Side-chain replacements in a minibinder against a phBC6A51-type homeodomain protein

The target was a homeodomain phBC6A51-type domain-containing protein from unclassified Acidobacteriota.

Target sequence, possibly one domain of the protein: MSLPKNDRNFRPESGNRFPTVPFATAVAAALHREYDHTGDGVARVVALTGANERTVRNWFEAKNGPGGDYLIALCRHSDEVLEIILTLAGRATLAKVASLEQVRRRLTEVRTLLVGLDLD

Starting 79-residue minibinder: SPLEAAVEAVRADLRHLAEQYPDPEELSEVFAEARGRLSPADQQLFDVMVADVLAGGSPVPELVEKLKAAQREIQREEQ

Predicted structure:
Amino acid sequence: MSLPKNDRNFRPESGNRFPTVPFATAVAAALHREYDHTGDGVARVVALTGANERTVRNWFEAKNGPGGDYLIALCRHSDEVLEIILTLAGRATLAKVASLEQVRRRLTEVRTLLVGLDLD
Amino acid sequence: SPLEAAVEAVRADLRHLAEQYPDPEELSEVFAEARGRLSPADQQLFDVMVADVLAGGSPVPELVEKLKAAQREIQREEQ
């Protein structure tokens, strides 16, 4: 009944261990983590899902979540989306593995780029 | 630049892990697990990235220079 100070008057996403988020919000966050640094994320998601541009923009804006077939396509192409789905499904160990594999892949890419520069 | 974008992608991944594992002991264990999946050379770059995240983050060009320095040392050791 009575709440600890951080349960009711606390910010809705404590930035740490928020236990649940709406599906549309979670997928949008994953899409932003996956695609924002590329500069053409909407176009890339249109291409890989076949969804129209307005639908994809609504996913990035968390106005709607993707339907099942679109979600499967996103998971096929994005470890960020897969990680979020596994987290929402309560499969935390699998979600962690997906995140660690992504770190490994992206760090190898960084090293590959650095090797290409060290010729000077 | 492609290198800066790639570095920022890794930093974002590590920050996301820190948000998911806010307990310092759990985060340390997750970072150790991540490190264990890497080649020895990648482990050295990983350590630079983790130190940056735990210190609050440097401007990306400064972080890239630290990574270049680490890579030069890796290549020196390989010769």

All structures and changes in binding came from prediction, not from measurement.

The first mutant, p.Lys66Arg, altered a lysine in binder helix 4 that had no steady contact with the target. Under this replacement, predicted affinity held steady. Arginine found no partner either, and the starting sequence remained the best design so far.

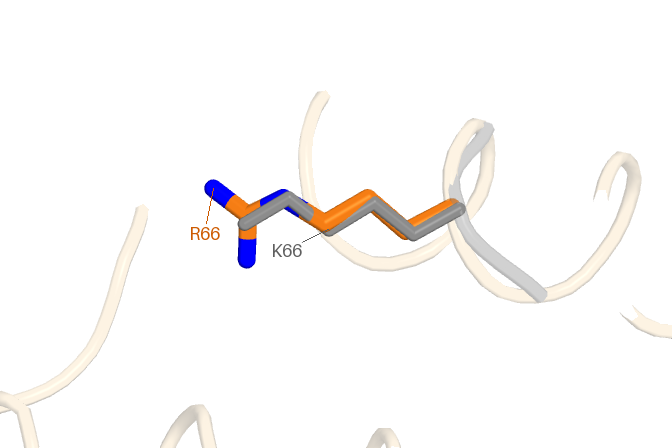
Binder p.Lys66Arg, with the old side chain gray and the new one orange; target residues, blue in other close-ups, are too distant to appear. The close-ups each come from a single predicted structure, whose polar contacts are dashed; some don't hold up in repeat predictions, and the text doesn't count them.

The replacement p.Gln71Leu changed a helix 4 glutamine lying against target Leu114. As modeled, it appeared to leave binding unaffected. Leucine touched both target Leu114 and Val115, but binder Leu3 lost target Leu113 and binder Ala41 lost target Arg111, possibly offsetting the gain.

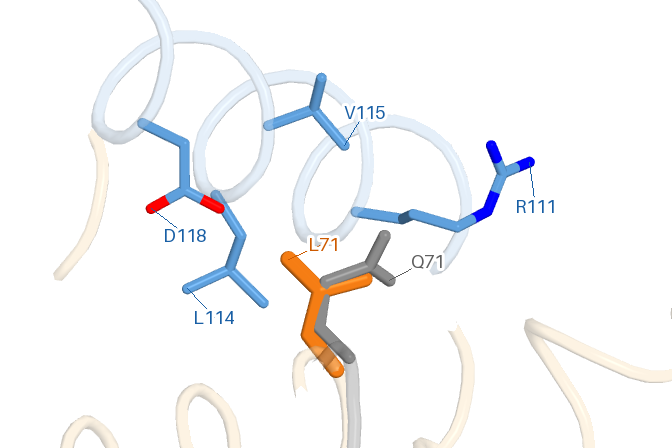
Binder p.Gln71Leu with target Arg111, Leu114, Val115 and Asp118.

In p.Gln20Met + p.Ala34Leu, the original residues, in helices 1 and 2, only grazed target Glu83 and Leu100, respectively. The complex was predicted to be about as stable as before. Binder Met20 stayed peripheral, while Leu34 settled against target Leu100 and Val103. Losses elsewhere, including the salt bridge from binder Arg37 to target Glu101, may have canceled this added packing.

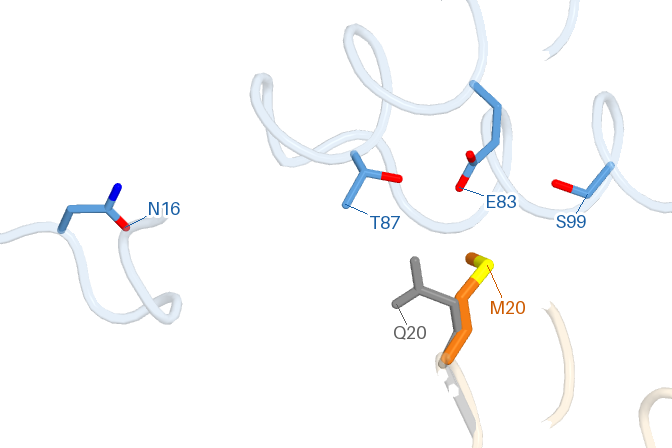
Binder p.Gln20Met with target Asn16, Glu83, Thr87 and Ser99.

The mutant p.Glu19Lys reversed a helix 1 charge that had no regular target partner. What it produced in the model was essentially unaltered binding, probably because lysine did not engage the target either.

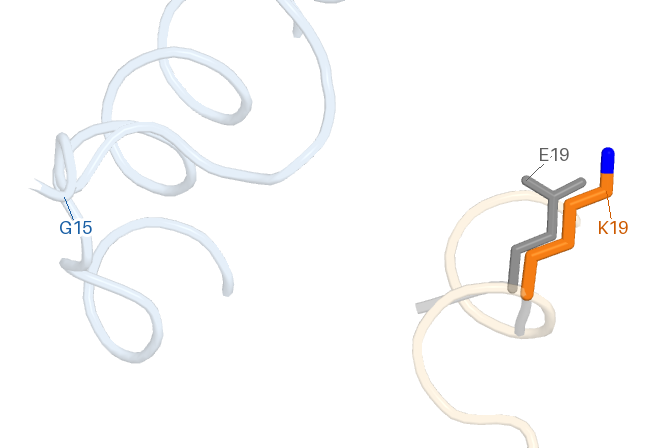
Binder p.Glu19Lys with target Gly15.

Next came p.Ala6Ile + p.Ala9Gly + p.Asp13Tyr + p.Glu78Gln. In the binder, Ala6 brushed target Val110 and Leu113, Ala9 met target Arg106, and Glu78 had no steady contact. Binder Asp13 touched target Val103, hydrogen-bonded to Gln102 and formed a salt bridge with Arg106, but lay near the like charge of target Glu80. The bottom line was no clear change in predicted binding. Binder Ile6 reached target Glu109 and Leu113, and binder Tyr13 hydrogen-bonded to target Glu83. The loss of the salt bridge and of packing by binder positions 9, 10 and 14 may have balanced these gains.

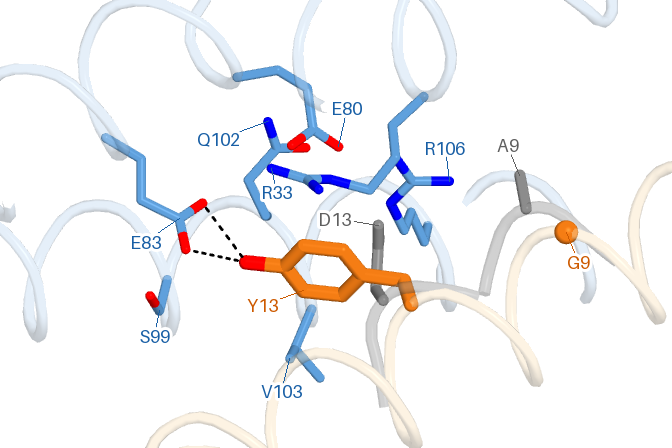
Binder p.Asp13Tyr + p.Ala9Gly with target residues including Glu80, Glu83, Gln102, Val103 and Arg106.

In p.Leu14Pro + p.Glu19Asp, both in helix 1, the leucine had rested on target Val103 and the glutamate had no partner. Predicted affinity turned out far lower, and the binder could not be placed reliably. Proline, which lacks the backbone amide hydrogen a helix needs, was the likelier cause, although it was not tested alone.

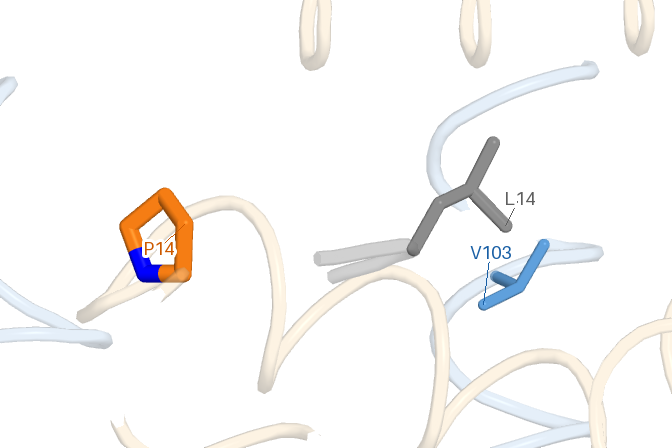
Binder p.Leu14Pro, overlaid on the earlier design's pose, with target Val103.

The replacement p.His16Asn removed a helix 1 ring that touched target Arg33 and hydrogen-bonded to target Glu83. Under it, computed affinity stayed about level. Asparagine kept neither interaction, suggesting that histidine had contributed little net binding. The starting sequence was still the best design so far.

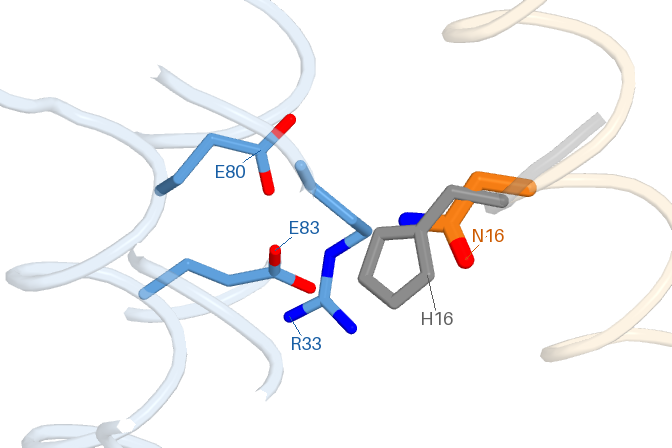
Binder p.His16Asn with target Arg33, Glu80 and Glu83.

The mutant p.Ala6Phe + p.Gln71Met changed the alanine that skimmed target Val110 and Leu113 and the glutamine beside target Leu114. When modeled, the pair appeared to enhance binding, and it became the best design so far. Binder Phe6 lay against target Glu109 and Leu113, and binder Met71 against target Arg111 and Leu114. Helix 1 also gained packing with target His37, Glu83 and Ser99. Fuller nonpolar coverage of the target helix was a plausible reason, but neither replacement could be credited separately.

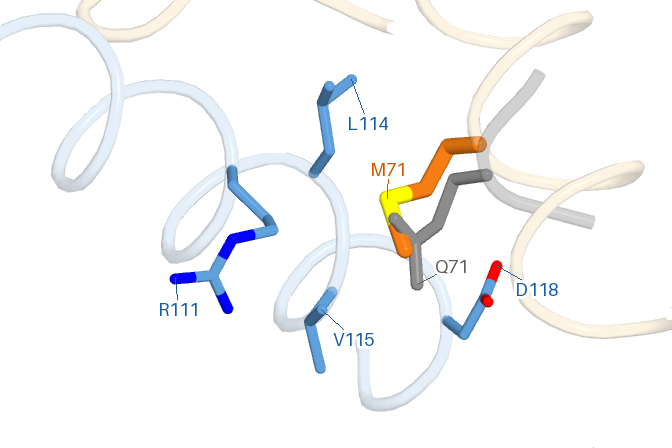
Binder p.Gln71Met with target Arg111, Leu114, Val115 and Asp118.

On this background came p.Ala34Ile + p.Phe46Leu + p.Leu67Tyr + p.Met71Leu. Binder Ala34 and Leu67 had lightly touched target Leu100 and Leu114, respectively. Binder Phe46, in helix 3, spanned target Val103 and Leu107, and binder Met71 met target Arg111 and Leu114. With these replacements, the complex was expected to be less stable, and none was kept. Binder Ile34 and Tyr67 gained nonpolar contacts and Leu71 retained methionine's partners, but Leu46 no longer reached target Val103. Binder Val7, Asp13 and Leu45 also lost contacts, suggesting a poorer overall fit that could not be traced to one replacement.

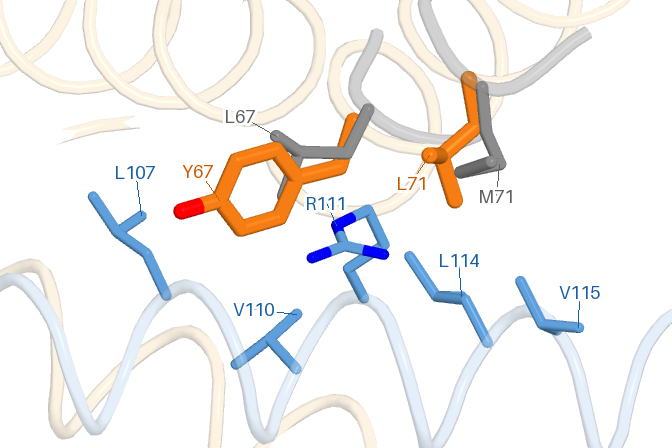
Binder p.Met71Leu + p.Leu67Tyr with target Leu107, Val110, Arg111, Leu114 and Val115.

The mutant p.Leu14Met exchanged the leucine resting on target Val103. It produced no appreciable change in predicted binding. Methionine, also nonpolar and well suited to a helix, kept that contact and apparently served equally well.

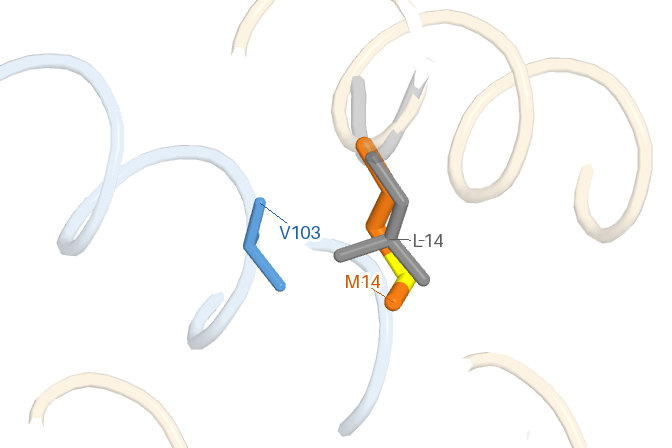
Binder p.Leu14Met with target Val103.

In p.Val10Tyr + p.Leu17Gln, both in helix 1, the valine had contacted target Arg106 and Leu107, and the leucine target Ser99. The net result was much poorer predicted binding. Binder Tyr10 added target Val103 to its contacts, and binder Gln17 shifted to target Leu100. In helix 2, however, binder Glu33 lost its salt bridge to target Lys96, and binder Arg37 lost its packing with target Leu100. A bulky ring and a polar amide on this largely nonpolar face may have displaced the neighboring helix.

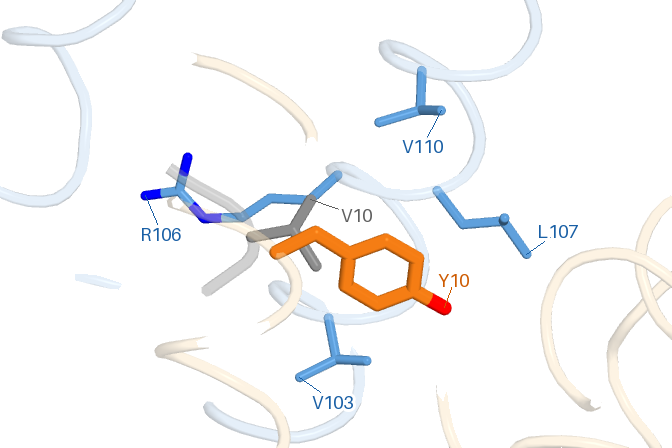
Binder p.Val10Tyr with target Val103, Arg106, Leu107 and Val110.

The replacement p.Asp42Ala removed a helix 3 carboxylate that hydrogen-bonded to target Thr108 and formed a salt bridge with target Arg111. Computed affinity turned out far lower, and no dependable binding arrangement emerged. Alanine can make neither bond with its side chain, so the acid probably anchored this part of the interface.

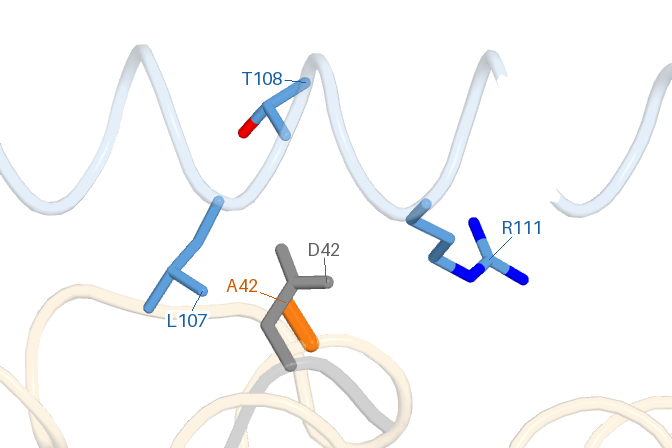
Binder p.Asp42Ala with target Leu107, Thr108 and Arg111.

The mutant p.Asp13Ser changed the aspartate that touched target Val103 and paired with target Arg106 while lying close to target Glu80. Under this replacement, predicted affinity went up, and Ser13 joined Phe6 and Met71 in the best design so far. Serine hydrogen-bonded to target Glu80, and binder Leu45 gained contact with target Leu107. Relief of charge repulsion apparently outweighed the lost salt bridge. Tyrosine had also removed the charge, but its bulk or its accompanying replacements may have masked any benefit.

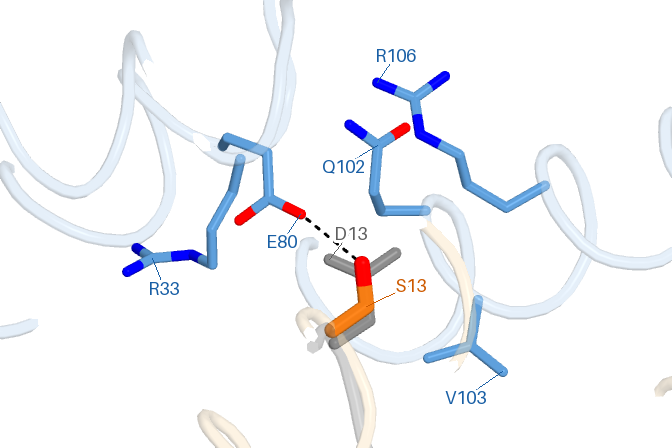
Binder p.Asp13Ser with target Arg33, Glu80, Gln102, Val103 and Arg106.

The replacement p.Glu29Arg reversed a helix 2 charge with no consistent target contact. In the model it appeared to leave binding unaffected, presumably because arginine also stayed outside the interface.

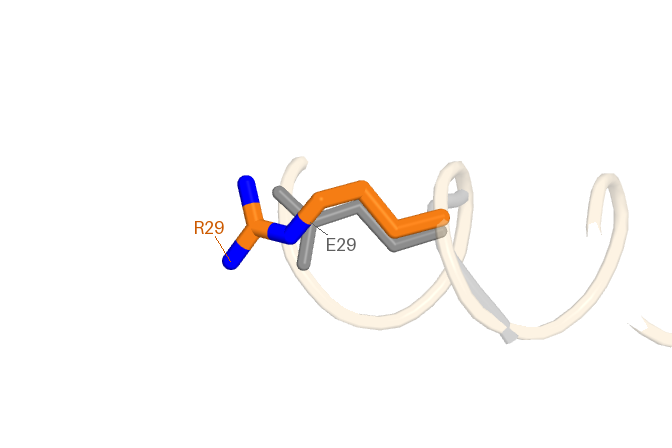
Binder p.Glu29Arg, with no target residue near enough to be drawn.

In p.Phe6Leu + p.Tyr21Glu, the phenylalanine had touched target His37, Glu109 and Leu113, and the loop tyrosine had leaned on target Lys96. The complex was predicted to be less stable, and the pair was dropped. Binder Leu6 contacted target Glu109 and Val110, whereas binder Glu21 made no steady contact, despite a charge complementary to target Lys96. Lost aromatic packing was a possible cause, though the two positions' shares were unresolved.

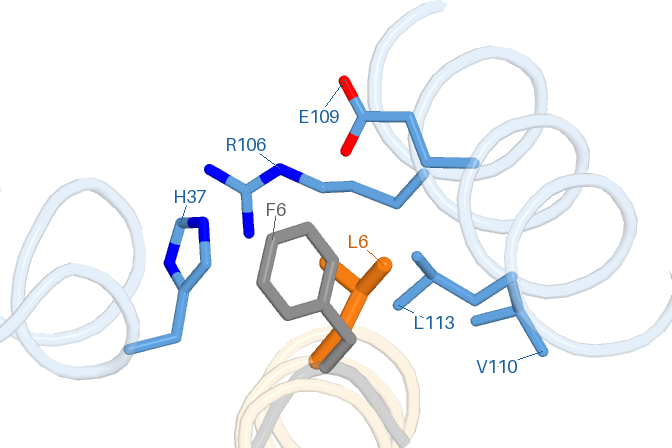
Binder p.Phe6Leu with target His37, Arg106, Glu109, Val110 and Leu113.

The mutant p.Arg37His replaced a helix 2 arginine that lay on target Leu100 and paired with target Glu101. What it produced was roughly unaltered predicted binding, and it was not retained. Histidine merely grazed target Arg104, so the arginine's contacts seemed dispensable.

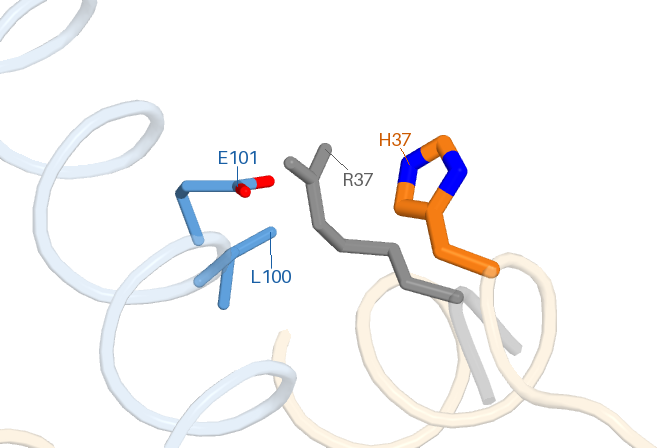
Binder p.Arg37His with target Leu100 and Glu101.

The mutant p.Phe6Ala + p.His16Tyr + p.Ser39Asp + p.Asp42Glu altered two regions. Binder Phe6 had touched target His37, Glu109 and Leu113, and binder His16 had hydrogen-bonded to target Arg33 and Glu83. Binder Ser39, in a loop, had brushed target Arg111, while binder Asp42 bonded to target Thr108 and Arg111. The bottom line was improved predicted binding, and all four were kept. Binder Tyr16 preserved both hydrogen bonds and lay against both partners. Binder Glu42 kept the bond to target Thr108, while binder Asp39 took over the salt bridge to target Arg111. These contacts may have outweighed the packing given up at position 6 and the lost bond from binder Ser13 to target Glu80, but no replacement was isolated.

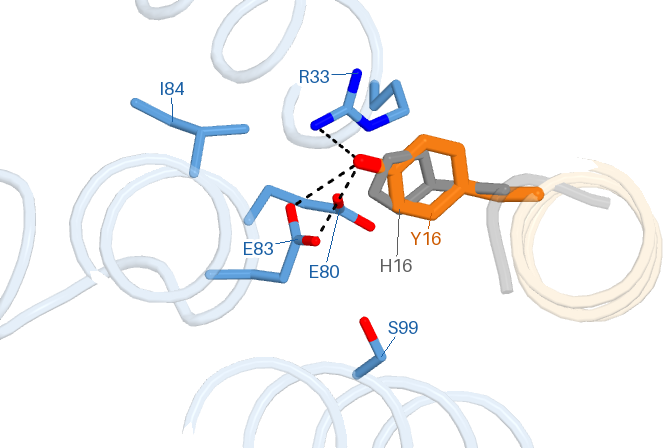
Binder p.His16Tyr with target Arg33, Glu80, Glu83, Ile84 and Ser99.

This mutant was the best design overall and was predicted to bind far better than the start, with a confidently modeled interface. It carried p.Asp13Ser + p.His16Tyr + p.Ser39Asp + p.Asp42Glu + p.Gln71Met, position 6 having returned to alanine.

Final sequence: SPLEAAVEAVRASLRYLAEQYPDPEELSEVFAEARGRLDPAEQQLFDVMVADVLAGGSPVPELVEKLKAAMREIQREEQ

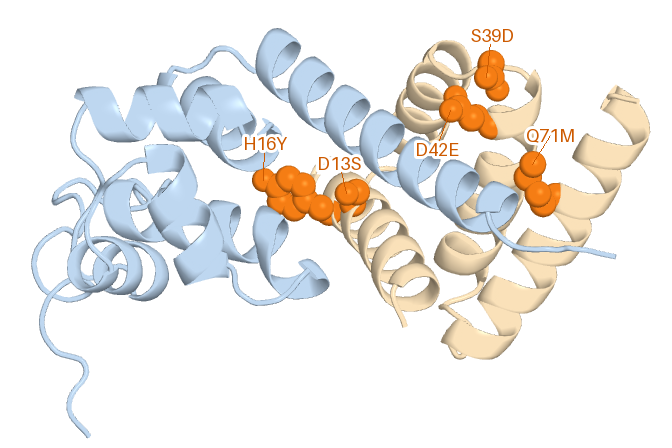
The final complex, with the target pale blue, the binder pale orange and side chains that differ from the start as orange spheres.

Overall, the predictions favored a nonpolar binder face, formed by Leu3, Val7, Val10, Leu14, Leu17, Leu38, Leu45, Phe46 and Met71, along the target's helical stripe of Leu100, Val103, Leu107, Val110, Leu113 and Leu114. Around it, single replacements supported an acid at binder position 42, facing target Thr108, and a small, neutral, polar residue at binder position 13, near target Glu80 and Arg106. Evidence from combined replacements suggested tyrosine at binder position 16 for target Arg33 and Glu83, an acid at binder position 39 for target Arg111, and retention of binder Tyr21 beside target Lys96. A large residue at binder position 6 was not essential.

The predictions disfavored removing the acid at binder position 42 or placing one beside target Glu80. They also disfavored combinations that put proline in helix 1, introduced bulk at binder position 10 with polarity at 17, or shortened binder Phe46 while reshaping the surrounding face. The replacements tested alone outside the interface brought no predicted gain.